Side-chain changes in a minibinder against a response regulator receiver protein

The target, a response regulator receiver protein from Myxococcota: MTDACDRLVMIVEDDRDVRELLAELVADEGFCTLAAANGREALDLLEQAKVDGLPCVILLDILMPIVDGWQFRAMQENDATLAGIPVVVLSAHADGPTAAQRMRAAGFVRKPVDLDTLLDVIRDHC

The starting binder, 93 residues long: SPLKPYLAVVRPKPGGVLEIIFDVPGRIVRVNARVRREGGRVVARVLPPEELERRFPPELAERILETAREYAEEFAREVREAGSLEAYRELQR

Predicted starting complex, target first:
Amino acid sequence: MTDACDRLVMIVEDDRDVRELLAELVADEGFCTLAAANGREALDLLEQAKVDGLPCVILLDILMPIVDGWQFRAMQENDATLAGIPVVVLSAHADGPTAAQRMRAAGFVRKPVDLDTLLDVIRDHC
Amino acid sequence: SPLKPYLAVVRPKPGGVLEIIFDVPGRIVRVNARVRREGGRVVARVLPPEELERRFPPELAERILETAREYAEEFAREVREAGSLEAYRELQR
């Protein structure tokens, strides 16, 4: 049980190494983090977050299976409590802007990730 | 050794130095590298952390340094293709 945090960042990433790296770097900057390995886990965690405090932004890594990302977005958008949470796509070089548009994301951060840019984008939504 | 594409997070520092931050399973490592041009190519030279050989066996330490060098060169190539660090950052928005 942690104190309520109004700067909670959700990270959705299926690669454990990337998920742990992002969570640590974001936490080092004073944010709280909530990490999920896939879209279903993200939705389960978001359901509990309706009680504990919603994230201010969701970072969605598009290297995870696109079907899971589409399912996640559809269910998030159909939930009145969750629909307003901005999603920022973490993108590989070629497909980021297109994937962000198709997911109706609030933005994207290009890989390899410039840490200062990532943190600025998080701050824009938190 | 083969790398997962774009696993690393990079923090540029003064003096042409990049801090490369990545996961070696179970541990986060931070390695500085200096980037320069050689004959029109981007080349990075890692600046090994003093503690690396204490934290890791020698063969793994060598792989960490080579991995960091490769990440630094990849980031620097992307920045060069964008024209500047500022231009690269504008592509993130």

On one side of the target site, a helix carries the nonpolar V18, L21 and L25 among the acidic D17, E20, E24, D28 and E29. On the other, a strand ending at R110 leads through the loop P112, V113 and D114 into a helix beginning at L115.

All structures and binding outcomes here are computed predictions, not measurements. Each trial changes the parent sequence, meaning the best binder so far, and is compared with it.

Trial 1. Problem: Does Y88→F favour binding or disfavour it? Solution: It disfavours predicted binding. Y88, in the binder's second helix, hydrogen-bonds to the backbone of target P112. Phenylalanine keeps the ring but lacks the hydroxyl, and the variant cannot be placed reliably on the target. Losing that bond is the likely cause, and Y88 stays.

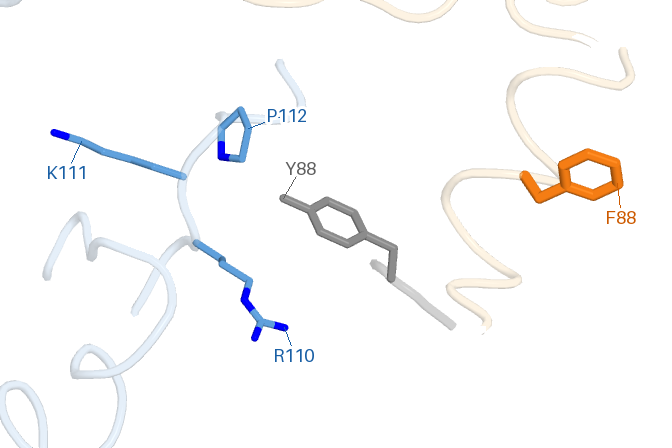
Y88→F laid onto the parent's pose, with the old side chain gray, the new one orange, and target R110, K111 and P112 blue. Throughout, dashed lines are the polar contacts of just the one model drawn; only those that persist from model to model count as bonds in the text.

Trial 2. Problem: Does A8→L improve complementarity with the target? Solution: No, modelled binding worsens. A8, in the binder's first strand, only grazes target P112 and V113, and with leucine no dependable complex emerges. There may be too little room for a larger side chain, so alanine remains.

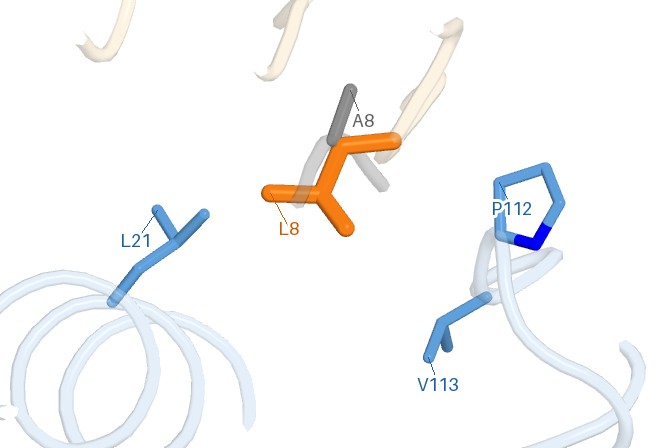
A8→L beside target L21, P112 and V113.

Trial 3. Problem: What does V9→L do to affinity? Solution: It lowers predicted affinity. V9, also in the first strand, nestles against target L25, V113 and L115, whereas the leucine variant's placement is uncertain. Both residues are hydrophobic, which suggests that valine's shorter, strand-favouring shape matters. V9 is retained.

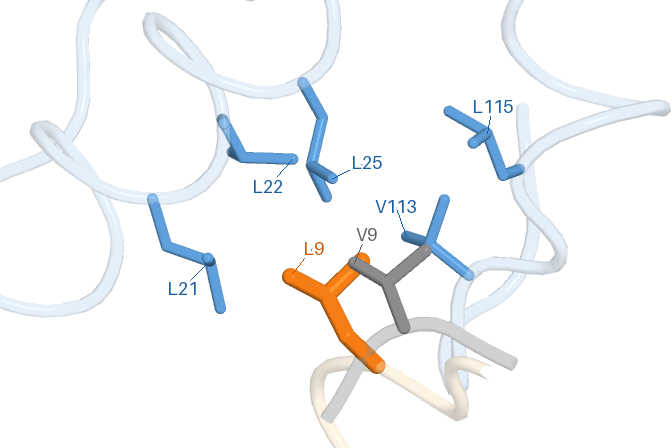
V9→L among target L21, L22, L25, V113 and L115.

Trial 4. Problem: Should I expect L7→P to boost binding? Solution: Yes, a large boost is predicted. L7, in the loop before the binder's first strand, rests on target V18, and proline contacts both V18 and D17. Binder R11 and Y71 gain packing on target D116 and P112 respectively, while binder D23 stops pressing on target D17. Proline's ring may hold the backbone in a shape suited to the site. The change is carried forward.

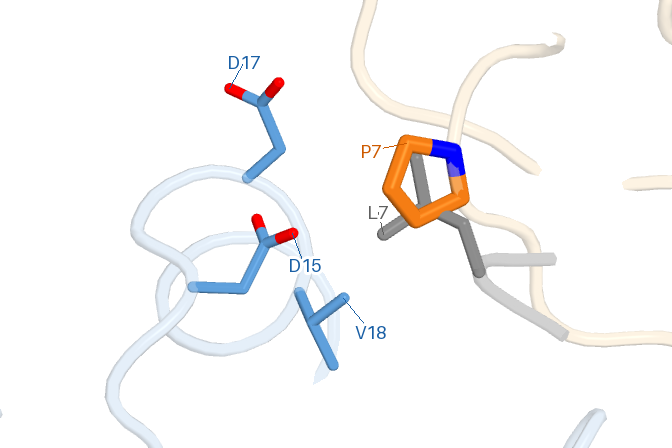
L7→P near target D15, D17 and V18.

Trial 5. Problem: Is Q92→L a gain-of-affinity substitution? Solution: No, it sharply reduces computed affinity. In this parent sequence Q92, in the second helix, lies against target T117. Leucine removes the polar amide and leaves no trustworthy bound arrangement, but the contacts do not explain so large a drop. Q92 stays.

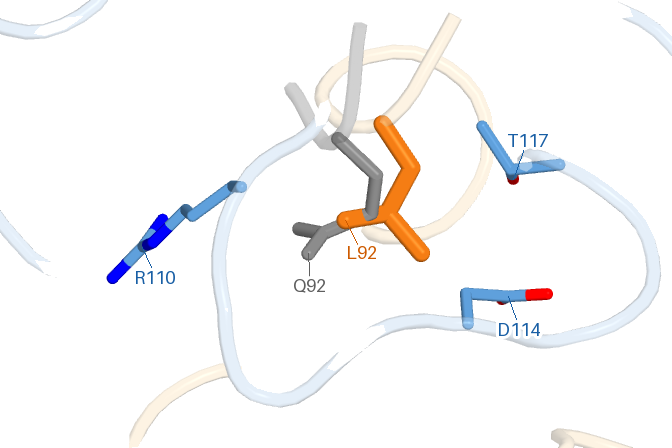
Q92→L laid onto the parent's pose, with target R110, D114 and T117.

Trial 6. Problem: Is binding gained or reduced with V10→L? Solution: Gained, in the prediction. This first-strand position forms backbone hydrogen bonds with target V113 and L115 before and after the change. Its packing shifts from target D114 to P112, and binder R93 picks up target V121. The proline ring is plausibly a better partner for a hydrophobic side chain than aspartate is. L10 joins the parent sequence.

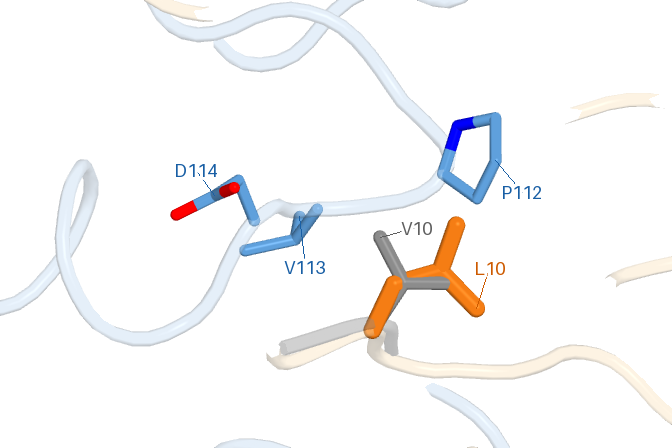
V10→L alongside target P112, V113 and D114.

Trial 7. Problem: Does R30→I favour binding or disfavour it? Solution: It strongly disfavours modelled binding. R30, in the binder's third strand, forms a salt bridge with target D28. Isoleucine cannot pair with a carboxylate, and the variant finds no convincing position on the target. The charge pair appears important, and R30 is kept.

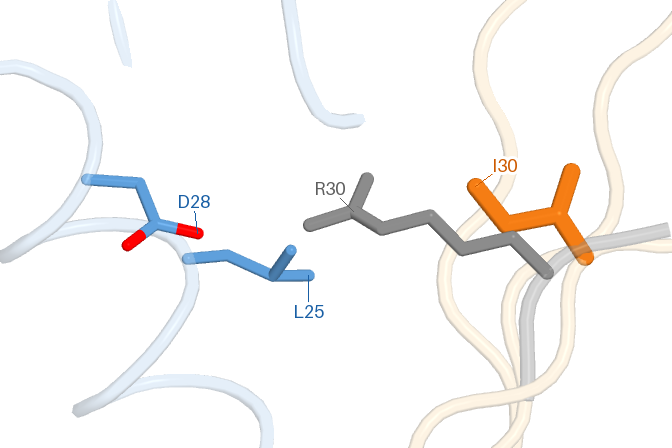
R30→I with target L25 and D28.

Trial 8. Problem: Does D23→K improve complementarity at the interface? Solution: Yes, predicted binding improves. D23, in the binder's second strand, holds a negative charge close to target D17 and E20. Lysine packs against both and forms a salt bridge with E20, although binder P7 loses touch with D17. Turning repulsion into attraction probably accounts for the gain. K23 is carried forward.

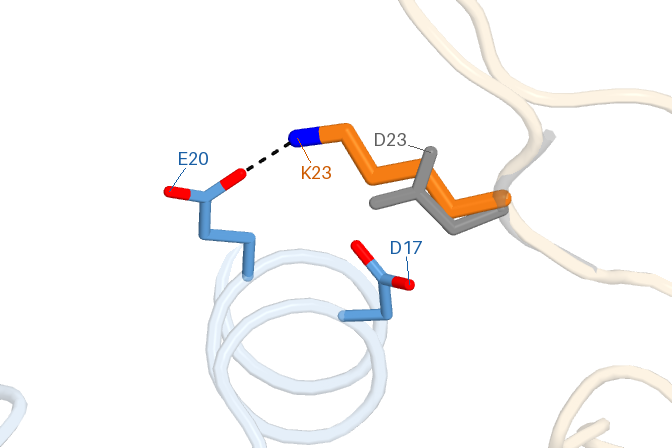
D23→K with target D17 and E20.

Trial 9. Problem: What does E78→L do to affinity? Solution: Nothing meaningful; computed affinity holds steady. E78, in the binder's first helix, forms a salt bridge with target R110. Leucine makes no lasting target contact, while binder Q92 gains packing against R110. Either the bridge adds little or the new contact offsets its loss. E78 remains.

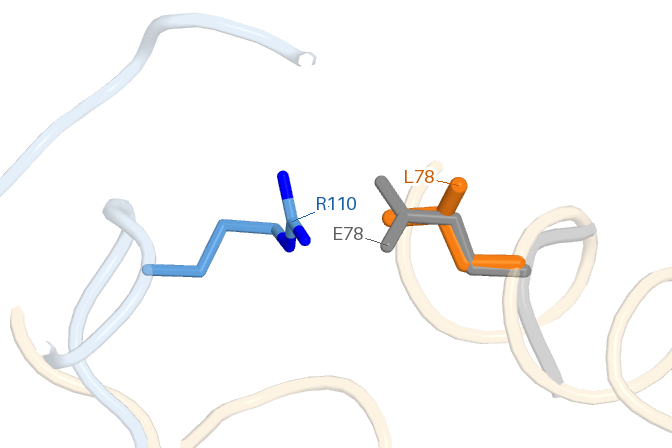
E78→L and target R110.

Trial 10. Problem: Should I expect R93→V to boost binding? Solution: No, expect no change. The binder's last residue, R93, leans on target T117 and V121 and pairs with D124. Valine merely brushes target F108, V109, T117 and V121. A chain end may be too mobile for its contacts to matter much. The parent sequence stands.

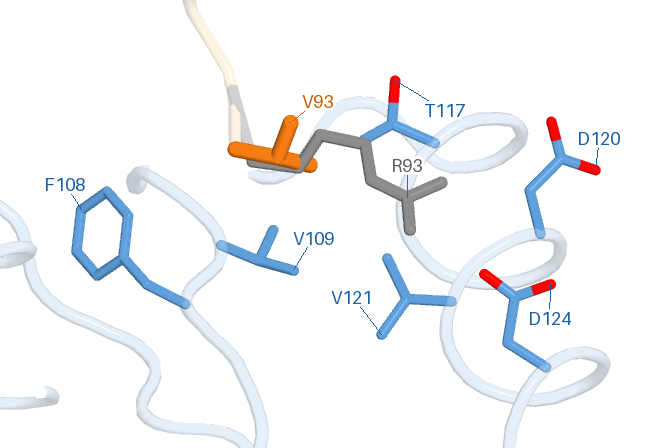
R93→V with target F108, V109, T117, D120, V121 and D124.

Trial 11. Problem: Is R11→Y a gain-of-affinity substitution? Solution: No, predicted affinity is essentially unchanged. R11, in the binder's first strand, packs against target L115 and D116 and forms a salt bridge with the latter. Tyrosine preserves the packing without the charge, suggesting that the bridge is dispensable. The change is not adopted.

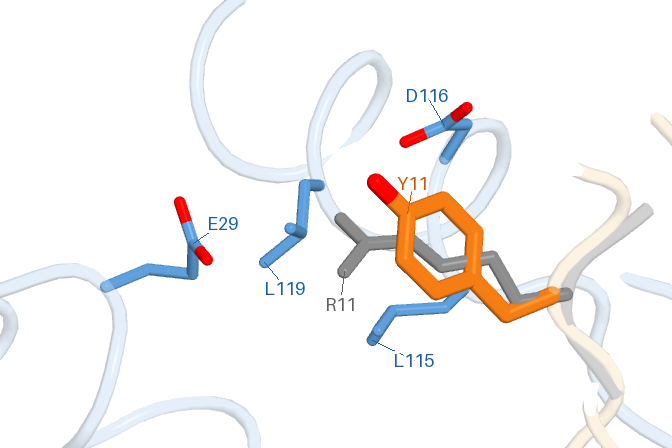
R11→Y near target E29, L115, D116 and L119.

Trial 12. Problem: Is binding gained or reduced with R11→A? Solution: Neither; modelled binding is about the same. Alanine gives up arginine's contacts with target D116 and only skims L115. Taken with the tyrosine result, this implies that neither charge nor bulk is needed here. With nothing gained, R11 stays.

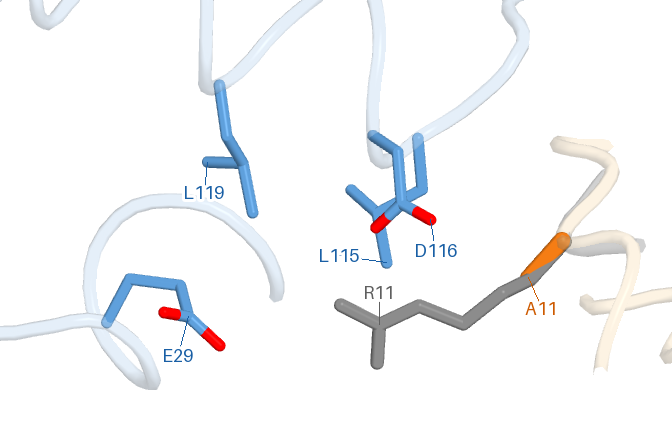
R11→A near target E29, L115, D116 and L119.

Trial 13. Problem: Does Y71→L favour binding or disfavour it? Solution: Neither, the prediction suggests. Y71, in the binder's first helix, rests on target P112, while leucine has no consistent partner. Binder P7 and K23 gain contact with target D17 and L21 respectively, which may compensate. The parent sequence keeps Y71.

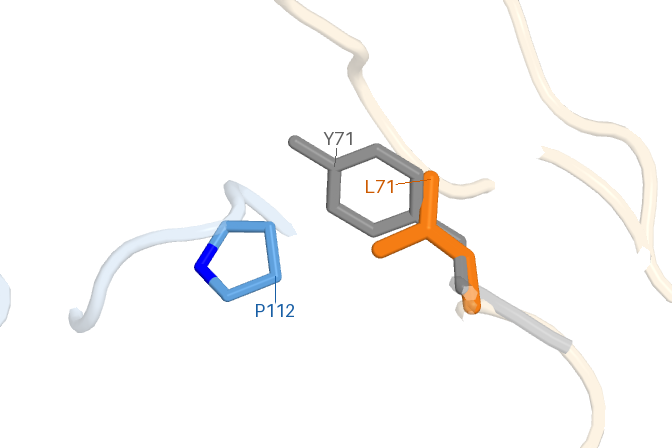
Y71→L and target P112.

Trial 14. Problem: Does F22→Q improve complementarity with the target? Solution: Yes, computed binding improves. F22, in the binder's second strand, scarcely reaches target L21, and glutamine has no persistent target contact. The neighbouring binder K23, however, now packs against L21. Removing the bulky ring may let the lysine settle closer, but the same contact appears in trial 13 without a net gain, so the explanation is incomplete. Q22 is carried forward.

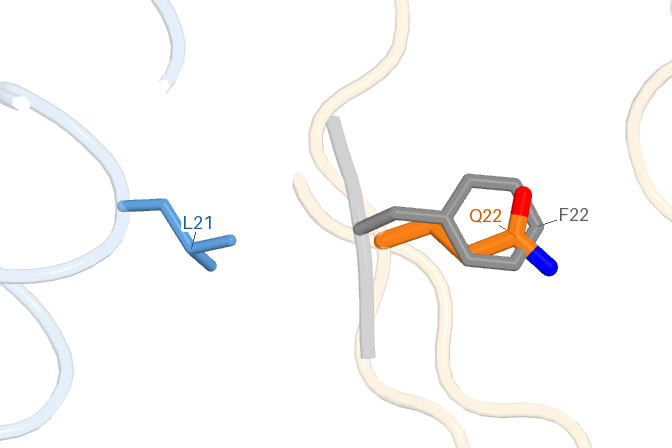
F22→Q and target L21.

Trial 15. Problem: What does R89→Y do to affinity? Solution: It lowers predicted affinity. R89, in the binder's second helix, forms salt bridges with target D114 and D116, and tyrosine holds on to neither. Binder Q92 also loses its backbone hydrogen bond to target R110, and both Q92 and R93 lose their packing against target T117. The positive charge seems to anchor this end of the binder, so R89 stays.

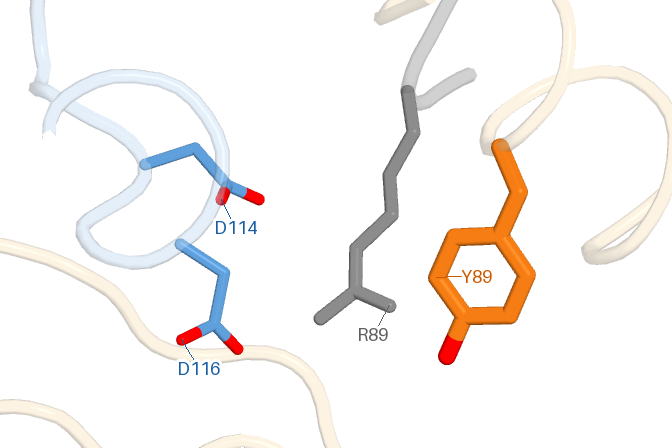
R89→Y with target D114 and D116.

Trial 16. Problem: Should I expect Q92→L to boost binding in the present parent sequence? Solution: No, expect no change. Q92 now has a backbone hydrogen bond to target R110, which leucine preserves while moving its packing from target T117 to D114. The same change is very costly in trial 5, so the changes adopted since may make the interface more tolerant. Q92 remains.

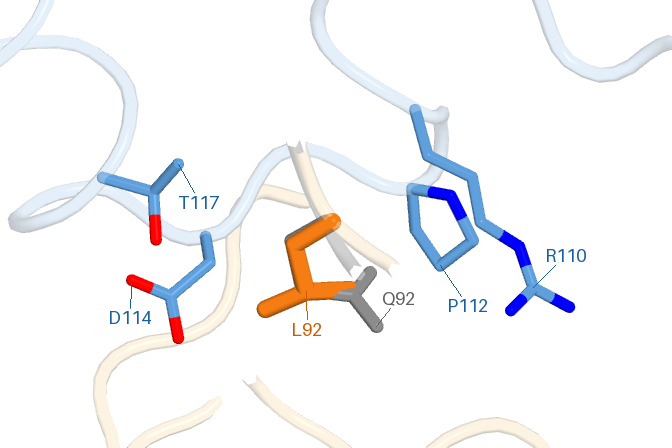
Q92→L with target R110, P112, D114 and T117.

Trial 17. Problem: Is L91→Q a gain-of-affinity substitution? Solution: No, modelled affinity is much the same. L91, in the binder's second helix, makes glancing contact with target F108 and R110, and glutamine just brushes R110. Polarity probably matters little at so peripheral a position. L91 is retained.

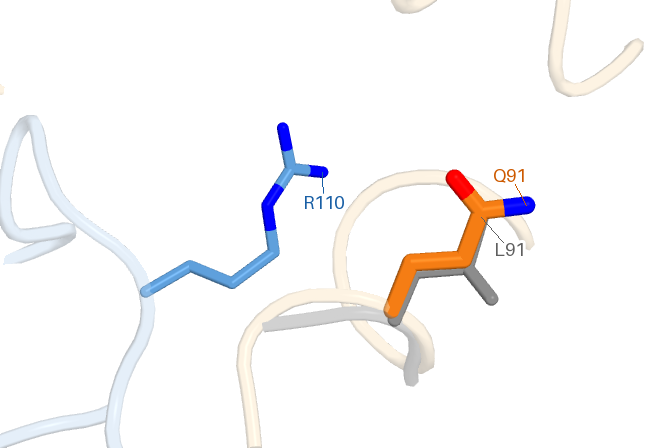
L91→Q and target R110.

Trial 18. Problem: Is binding gained or reduced with Q92→W? Solution: Reduced, in the prediction. Tryptophan lies against target F108 and R110 but gives up glutamine's backbone bond to R110 and contact with T117. Binder R30 also loses its salt bridge to target D28, and binder R93 its contact with target V121. The large ring may fit only by shifting the binder. The change is dropped.

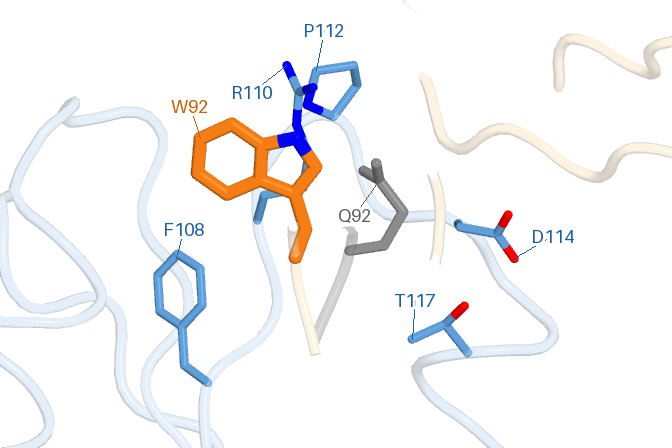
Q92→W with target F108, R110, P112, D114 and T117.

The best design overall carries L7→P + V10→L + F22→Q + D23→K and is predicted to bind far better than the start: SPLKPYPAVLRPKPGGVLEIIQKVPGRIVRVNARVRREGGRVVARVLPPEELERRFPPELAERILETAREYAEEFAREVREAGSLEAYRELQR

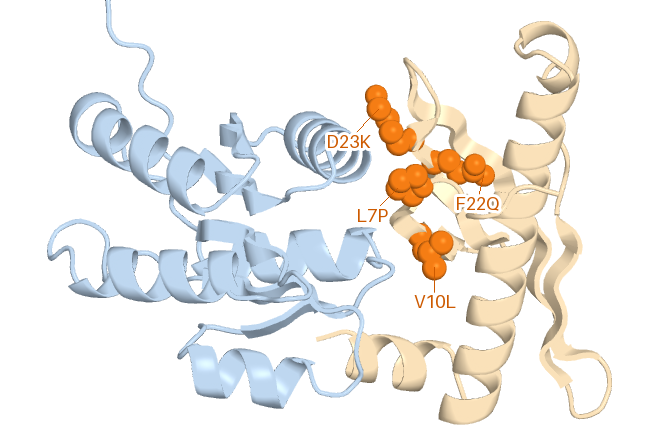
The whole final complex, with the target pale blue, the binder pale orange and the side chains that differ from the start as orange spheres.

What does this target want from a binder? At the centre, the predictions favour a strand whose backbone bonds to target V113 and L115, with proline leading into it at binder position 7, a small residue at 8, valine at 9 and leucine at 10. Binder I21 and I28 cover target L25 and L21 respectively, though neither is varied here. Binder position 88 prefers tyrosine to phenylalanine, and position 22 prefers glutamine to phenylalanine, perhaps indirectly.

Around that centre, they favour positive side chains facing the target's acids: binder K23 at E20, R30 at D28, and R89 at D114 and D116. Not every salt bridge matters equally, since binder R11, E78 and R93 can each be replaced with little predicted effect. The things to avoid are leucine at binder positions 8 or 9, an acid at 23, loss of the arginine at 30 or 89, and tryptophan at 92, where even tolerance of leucine depends on the rest of the sequence.